# Designing a minibinder against an ArsR-type helix-turn-helix protein

The target is a protein containing an ArsR-type helix-turn-helix domain, a fold commonly used to bind DNA.

Target sequence: MTGGKKNPGVQKTAKTAVRGAKRQKQDALTVARAGLPDDETLYSLAEFFNLFGDTTRVKILCALFRSELCVGDIAELLNLTQSAASHQLRMLRNGKLVKFRREGKTVYYSLDDAHVVSIIGQGMNHVTE

The binder is a 68-residue miniprotein that meets the target mainly through three strands and a loop.

Starting binder sequence: PEAWIEEDDGDLYLFFEDKNGKMQVISAKDEDALEEYEKYFEELKDNPEVAKVFKKYRKEMKAFRAAQ

Predicted complex (target, then binder):
């Protein structure tokens, strides 16, 4: 009769605790299985995160976190040639992590959207504390 | 040196490194686009990889401007 009662108030009480535990495990597995994306989506997600797996690219993304910068400023910040900085920016643009706008003859780069800002912010929070 | 073409927001851009190592851009919408193209092509045409991109851009820019 007991009392697989759960205290304090975390999960619902289970009157047949052994049976309830088995159902919760099968429910969790069923939920996890249904929540898995297909392989194409998983590959795309992995490639997306790979773009963040480079110190130079992350440094560029962090530099762009609060403001836009032109290629010359990025190159100076990273101690790179403009060609090398442009190469990194092209990779980030192709991966949709940055966007650009033109003002006269100068091109300014910024983070592509709020998702990219959020990912960098969350990653920074995680690694600093 | 590197060169490449970008389509963005209905415009067609040519990005490239000039002879001094500075990154430049040409927009097909600019009135001086052909003039700037010819100037830089004369500077850079001896690099086959850059010349190939410039020639592709010239063809695409001409089609873009003709469609205006």
């Amino acid at each position: 009769m007991t009392g697989g009662k759960k205290n304090p108030g975390v999960q619902k009480t289970a009157k047949t605790a052994v049976r309830g535990a088995k159902r919760q495990k099968q429910d969790a597995l069923t939920v996890a299985r249904a929540g898995l994306p297909d392989d194409e989506t998983l590959y795309s997600l992995a490639e997306f995160f790979n773009l963040f797996g480079d110190t130079t690219r992350v440094k560029i993304l962090c530099a762009l976190f609060r403001s836009e910068l032109c290629v010359g400023d990025i190159a100076e910040l990273l101690n790179l040639t403009q060609s090398a900085a442009s190469h990194q920016l092209r990779m980030l643009r192709n991966g949709k992590l940055v966007k650009f706008r033109r003002e006269g003859k100068t091109v300014y780069y910024s983070l592509d959207d709020a998702h990219v800002v959020s990912i960098i912010g969350q990653g920074m929070n995680h690694v600093t504390e | 040196p590197e060169a490449w073409i970008e389509e963005d927001d209905g415009d067609l851009y040519l990005f490239f490194e000039d002879k001094n190592g500075k990154m430049q851009v040409i927009s097909a919408k600019d009135e001086d686009a052909l003039e700037e193209y010819e100037k830089y092509f004369e500077e850079l045409k001896d690099n086959p990889e850059v010349a190939k991109v410039f020639k592709k851009y010239r063809k695409e820019m001409k089609a873009f401007r003709a469609a205006q």

The site has two parts. The target's helices contribute Val71, Gln82, Ser83, Ser86, His87, Arg90, Arg93 and Asn94. Its strands contribute Phe100, Arg102, Val107 and Tyr109, with Gly104 and Lys105 in the loop between them.

All structures and binding outcomes here are computed predictions, not measurements. Each round makes a substitution in the template, meaning the best binder so far, and compares the variant with it. Substitutions always refer to binder residues.

## Round 1: Glu6Asp

Glu6, on the binder's first strand, forms a salt bridge with the target's Arg93 and rests against its Phe100. The Glu6Asp variant's predicted affinity for the target decreases, so it is set aside.

The variant cannot be placed on the target with confidence, leaving no new contacts to read. Aspartate keeps the charge but is one methylene shorter, which suggests that reach matters here.

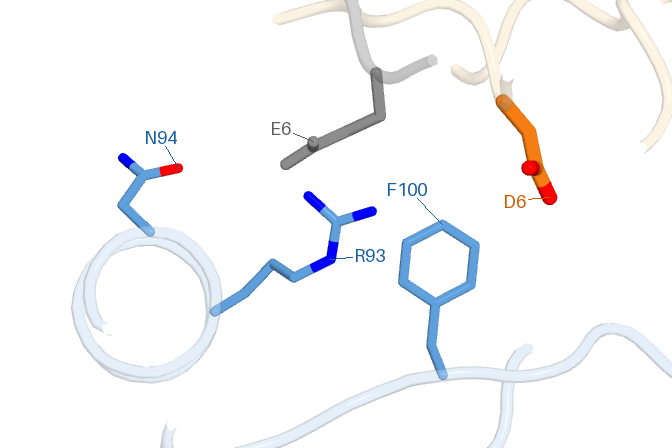
Glu6Asp laid onto the template's pose near Arg93, Asn94 and Phe100, with the old side chain gray, the new one orange and target residues blue. These views use one predicted model apiece and draw its polar contacts as dashes; a bond that most other predictions lack is treated as absent in the text.

## Round 2: Glu36Asp

Glu36, in the binder's first helix, pairs with the target's Lys105. Honestly, the Glu36Asp mutant looks like a wash in the prediction, and the template is unchanged.

Asp36 makes the same salt bridge. A flexible lysine on a loop can probably adjust to a shorter partner.

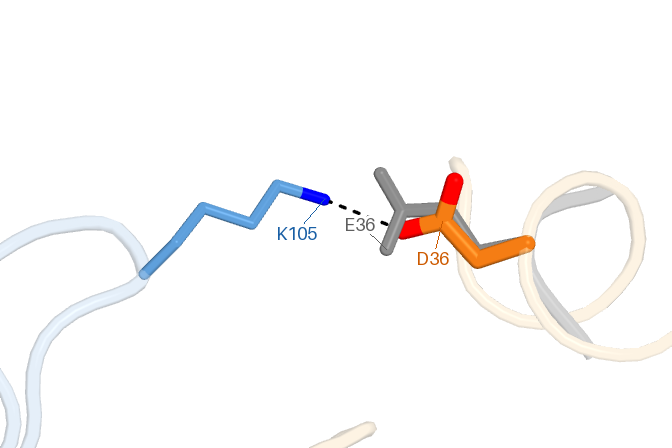
Glu36Asp beside the target's Lys105.

## Round 3: Met23Glu

Met23, on the third strand, lies against the target's Val71, Gln82 and Ser86, and has a backbone hydrogen bond with Gln82. Introducing Met23Glu keeps the binder's predicted affinity about where it was, so methionine stays.

Glu23 still touches Val71 and hydrogen bonds to the target's Tyr109, but gives up Gln82 and Ser86. Elsewhere, the binder's Trp4 loses the target's Ser86, and its Glu7 loses a backbone hydrogen bond with the target's Arg93. The gain and the losses may roughly cancel.

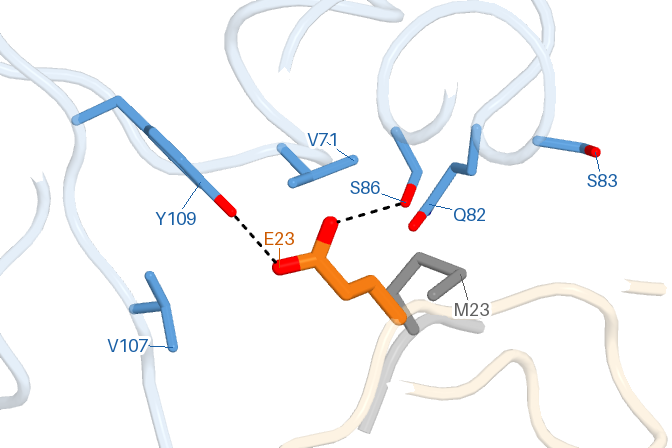
Met23Glu among the target's Val71, Gln82, Ser86 and Tyr109.

## Round 4: Asp8Asn

Asp8, on the first strand, makes a salt bridge with the target's Arg93 and contacts its Phe100. The Asp8Asn variant is predicted to be a better binder than the template, and takes its place.

Asn8 hydrogen bonds to Arg93, stays against Phe100 and adds a hydrogen bond to the backbone of Phe100. An amide can donate as well as accept hydrogen bonds, whereas a carboxylate only accepts. That versatility probably outweighs the lost charge, especially as the binder's Glu6 already pairs with Arg93.

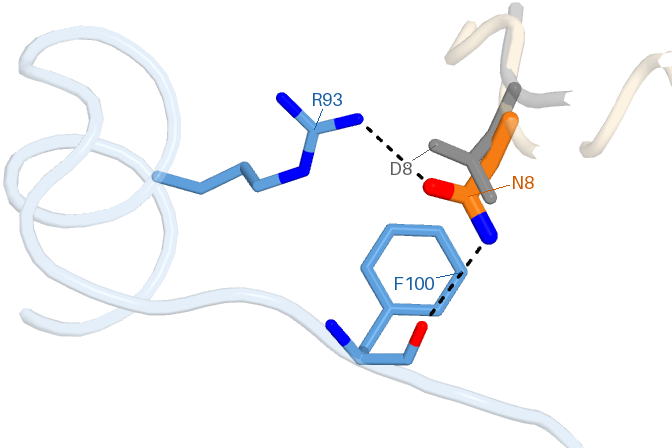
Asp8Asn with the target's Arg93 and Phe100.

## Round 5: Glu6Val

In the Asn8 template, Glu6 retains its salt bridge to the target's Arg93. Glu6Val, applied to this binder, yields a far looser predicted binder and is dropped.

No reliable bound arrangement emerges. Valine is short and nonpolar, so it likely offers neither the reach nor the charge to engage the arginine.

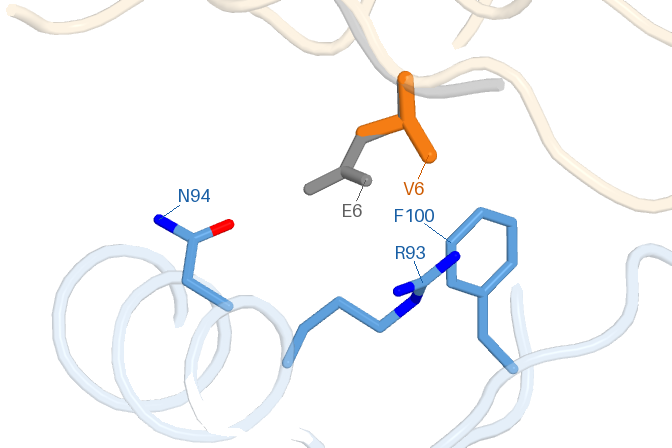
Glu6Val overlaid on the template's pose, with the target's Arg93, Asn94 and Phe100.

## Round 6: Phe15Tyr

Phe15, on the second strand, sits against the target's Phe100 and Val107. Relative to the template, Phe15Tyr is predicted to strongly disfavor complex formation, so phenylalanine stays.

The modelled placement is too uncertain to give contacts. Tyrosine adds only a hydroxyl, but in a snug nonpolar patch that group may clash or be buried without a hydrogen-bonding partner.

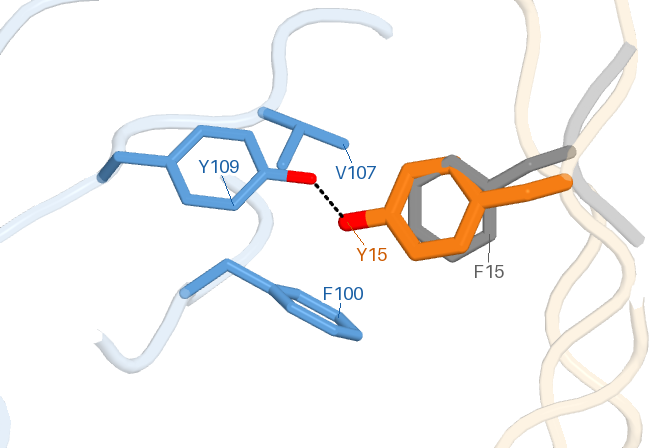
Phe15Tyr near the target's Phe100, Val107 and Tyr109.

## Round 7: Ser27Ile

Ser27, on the third strand, only grazes the target's Arg102. The Ser27Ile variant's predicted affinity increases, and it becomes the template, carrying Asn8 with it.

Ile27 settles against Arg102, and the binder's Tyr13 gains contact with the target's Val107. Arginine has a hydrocarbon stem beneath its charged tip, and a larger nonpolar neighbor can plausibly cover it. Isoleucine's branched side chain also suits a strand.

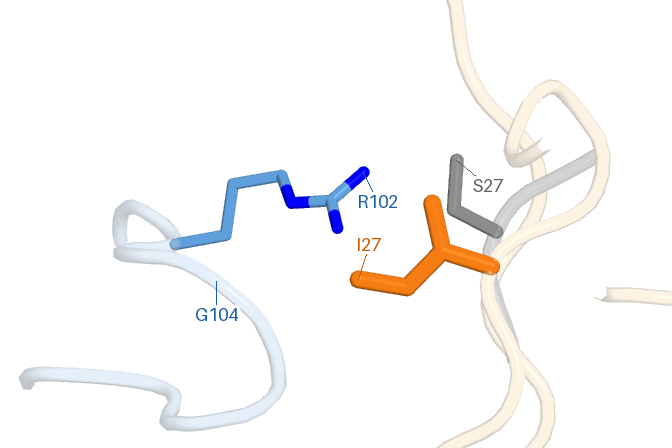
Ser27Ile beside the target's Arg102 and Gly104.

## Round 8: Glu6Leu

Here Glu6 both pairs with the target's Arg93 and touches its Phe100. Honestly, the Glu6Leu mutant looks like a large step backward in predicted binding, and it is discarded.

Its position on the target is unresolved. Leucine reaches further than valine and could in principle meet Phe100, but nonpolar contact apparently cannot replace the salt bridge.

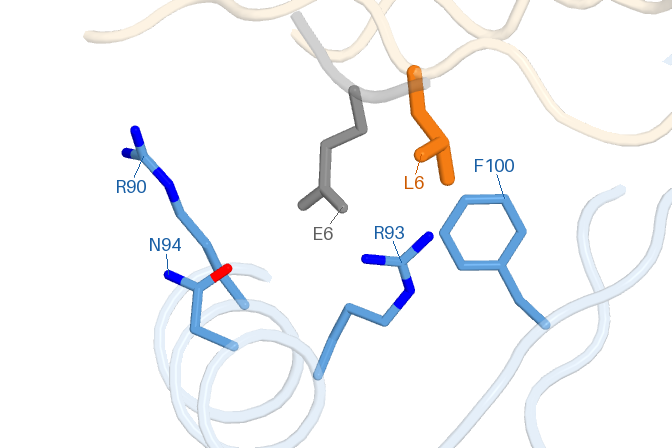
Glu6Leu superimposed on the template's pose near the target's Arg90, Arg93, Asn94 and Phe100.

## Round 9: Lys22Ala

Lys22, on the third strand, makes only glancing contact with the target's Gln82. Introducing Lys22Ala leaves the predicted affinity essentially intact, and the template keeps its lysine.

Ala22 brushes Gln82 just as lightly. Removing most of the side chain has little effect, so the lysine probably contributes little to the interface.

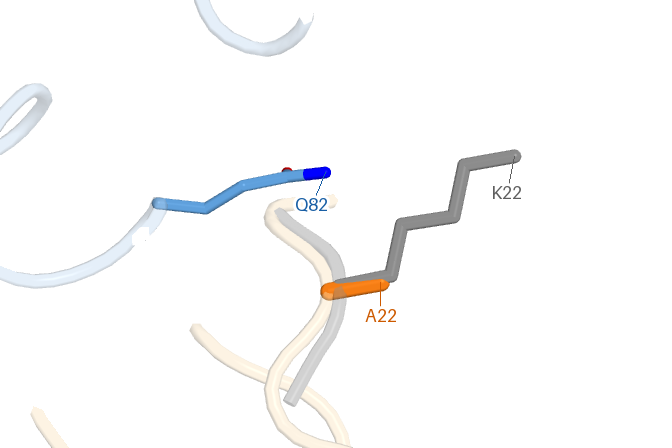
Lys22Ala next to the target's Gln82.

## Round 10: Glu7Asp

Glu7, on the first strand, engages the target's Arg93 through a backbone hydrogen bond. The Glu7Asp variant is predicted to be a much worse binder than the template and is not kept.

No dependable complex is modelled, and the old contact does not explain the loss, since aspartate has the same backbone. One possibility is that aspartate, which is less comfortable in strands, unsettles the stretch carrying the binder's Glu6 and Asn8.

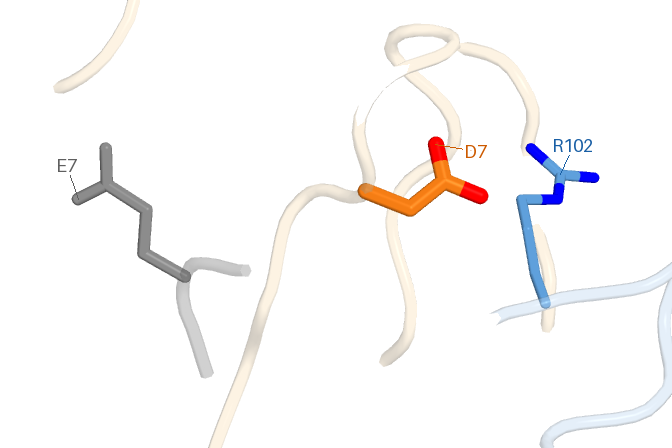
Glu7Asp laid onto the template's pose, with the target's Arg102.

## Round 11: Asn8Ser

Asn8 hydrogen bonds to the target's Arg93 and to the backbone of its Phe100, while also resting against Phe100. Asn8Ser, applied to this binder, yields a looser predicted binder, so asparagine remains.

Ser8 still touches Phe100 but makes neither hydrogen bond. Its hydroxyl is probably too close to the main chain to span the two partners. Together with the aspartate comparison, this suggests the position needs both asparagine's length and its amide.

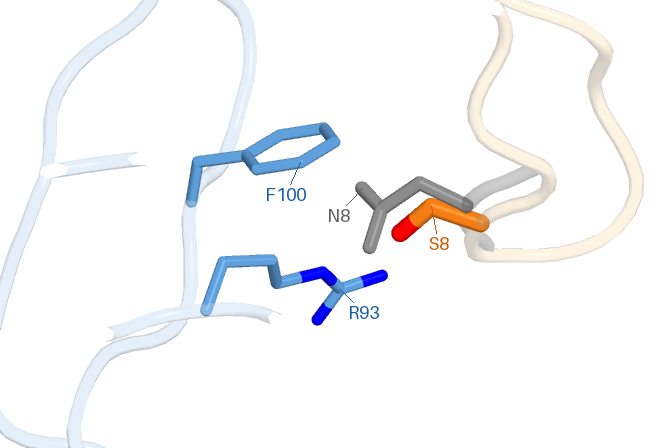
Asn8Ser with the target's Arg93 and Phe100.

## Round 12: Lys22Glu

This substitution reverses the charge of Lys22, which skims the target's Gln82. Relative to the template, Lys22Glu seems to leave predicted complex formation unaffected, and it is not adopted.

Glu22 has the same marginal contact. With only a neutral glutamine at the edge of its reach, the sign of the charge appears unimportant.

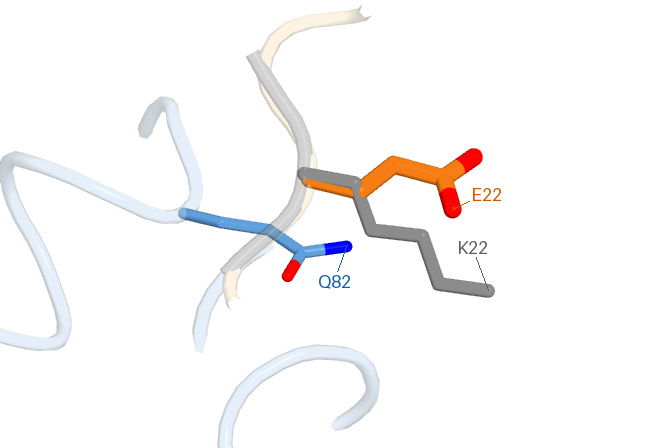
Lys22Glu beside the target's Gln82.

## Round 13: Lys22Asn

Now a neutral amide replaces Lys22, again at the fringe of the target's Gln82. The Lys22Asn variant's predicted affinity is maintained, and the template stays as it is.

Asn22 does form a hydrogen bond with Gln82. At the rim of an interface, such a bond may merely replace one with water, so a new contact need not bring a gain.

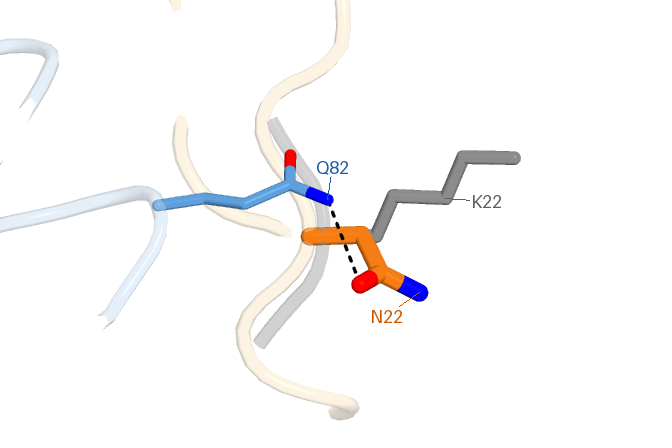
Lys22Asn with the target's Gln82.

## Round 14: Met23Gln

In the current template, Met23 contacts the target's Val71, Gln82, Ser83 and Ser86, and has its backbone hydrogen bond with Gln82. Honestly, the Met23Gln mutant looks like an improvement in predicted binding. It becomes the template, with Asn8 and Ile27 retained.

Gln23 preserves the Val71 contact and the backbone bond, and hydrogen bonds to Ser86. Further away, the binder's Glu2 now touches and hydrogen bonds to the target's His87, while the binder's Glu7 and Tyr13 let go of Arg93 and Val107, respectively. A neutral amide plausibly suits this partly polar patch, but with so much shifting, the gain cannot be assigned to any one bond.

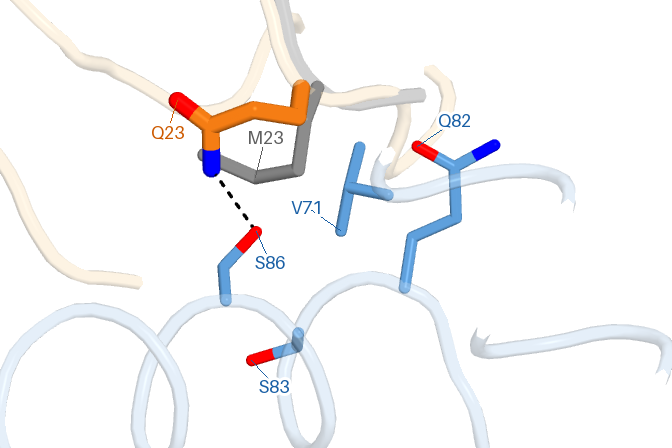
Met23Gln among the target's Val71, Gln82, Ser83 and Ser86.

## Round 15: Lys22Pro

Lys22, now next to Gln23, still has only a faint contact with the target's Gln82. Introducing Lys22Pro sharply lowers the predicted affinity, and the variant is set aside.

The binder no longer docks convincingly. Since alanine, glutamate and asparagine are tolerated, the cause is probably the backbone. Proline lacks an amide hydrogen and restricts the chain's angles, which could distort the strand just where Gln23 bonds to the target's Gln82.

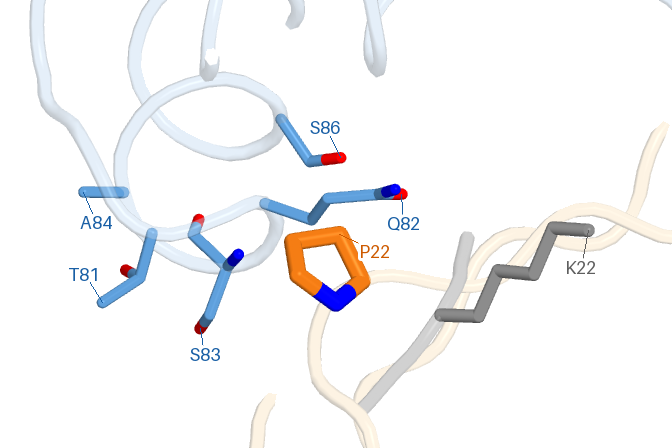
Lys22Pro overlaid on the template's pose near the target's Thr81, Gln82, Ser83 and Ser86.

## Round 16: Glu6Phe

Glu6 lies along the target's Arg93 and forms a salt bridge with it. The Glu6Phe variant is predicted to be a far worse binder than the template, so glutamate stays.

There is no trustworthy model of its contacts. Aromatic rings can stack against arginine, but that evidently does not compensate here. All the uncharged replacements fare much worse and the shorter acid plainly worse, pointing to a need for both charge and length.

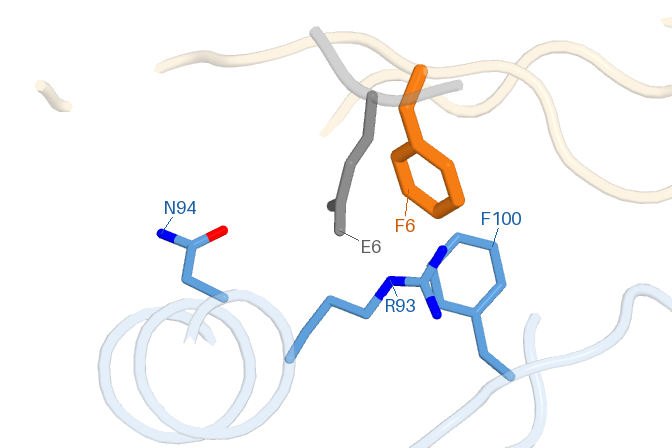
Glu6Phe superimposed on the template's pose, with the target's Arg93, Asn94 and Phe100.

## Round 17: Asp30Trp

Asp30, in the loop after the third strand, forms salt bridges with the target's Arg102 and Lys105. Asp30Trp, applied to this binder, yields a much looser predicted binder and is dropped.

The prediction settles on no clear binding mode. Tryptophan removes a negative charge from between two basic residues and adds considerable bulk. Either change could be responsible, and this substitution does not separate them.

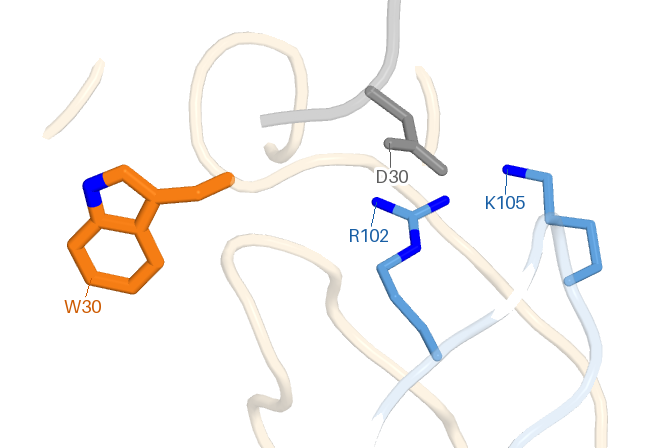
Asp30Trp laid onto the template's pose beside the target's Arg102 and Lys105.

## Round 18: Gln23Ile

Gln23 touches the target's Val71, hydrogen bonds to its Ser86 and has the backbone bond with its Gln82. Relative to the template, Gln23Ile seems to leave predicted complex formation about the same, so glutamine is retained.

Ile23 keeps the backbone bond and nestles against Val71, Gln82 and Ser86. The binder's Glu7 regains Arg93, its Tyr13 regains Val107 and its Lys22 leans on Gln82, while its Glu2 loses His87. The Ser86 hydrogen bond is thus apparently dispensable, with close nonpolar contact perhaps serving equally well.

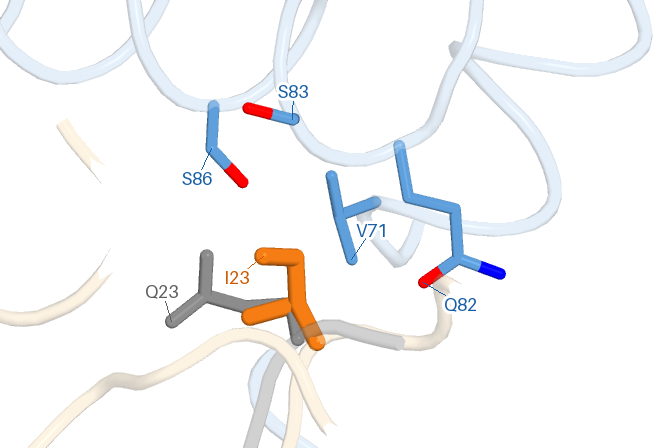
Gln23Ile among the target's Val71, Gln82, Ser83 and Ser86.

## The resulting design

The best design overall is Asp8Asn/Met23Gln/Ser27Ile. It is predicted to bind far better than the starting binder, and its interface is modelled with confidence.

Final binder sequence: PEAWIEENDGDLYLFFEDKNGKQQVIIAKDEDALEEYEKYFEELKDNPEVAKVFKKYRKEMKAFRAAQ

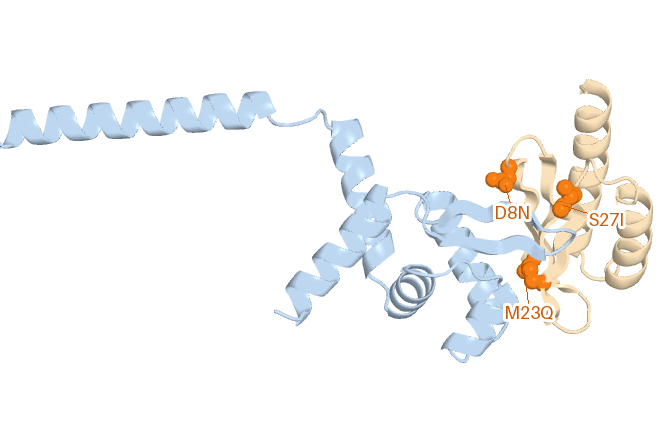
The final complex, with the target pale blue, the binder pale orange and the side chains that differ from the start as orange spheres.

## What this target wants from a binder

The predictions favor acidic partners for the target's basic residues. Arg93 is best served by glutamate at binder position 6, alongside an asparagine at 8 that also reaches the backbone of the target's Phe100. Aspartate at binder position 30 engages Arg102 and Lys105, while either acid serves at 36.

Against the target's strands, the predictions favor nonpolar side chains: phenylalanine at binder position 15 for Phe100 and Val107, and isoleucine at 27 for Arg102. Near the target's Val71, Gln82 and Ser86, position 23 does comparably well with glutamine or isoleucine, both of which keep the backbone bond. The binder's Glu2, Trp4, Tyr13, Glu17, Val25 and Asp32 also contact the target in the final model, but their preferences are untested.

The changes to avoid, by these predictions, are a shorter or nonpolar side chain at binder position 6, aspartate at 7, serine or a return to aspartate at 8, tyrosine at 15 and tryptophan at 30. Position 22 accepts small, polar or charged side chains, but not proline.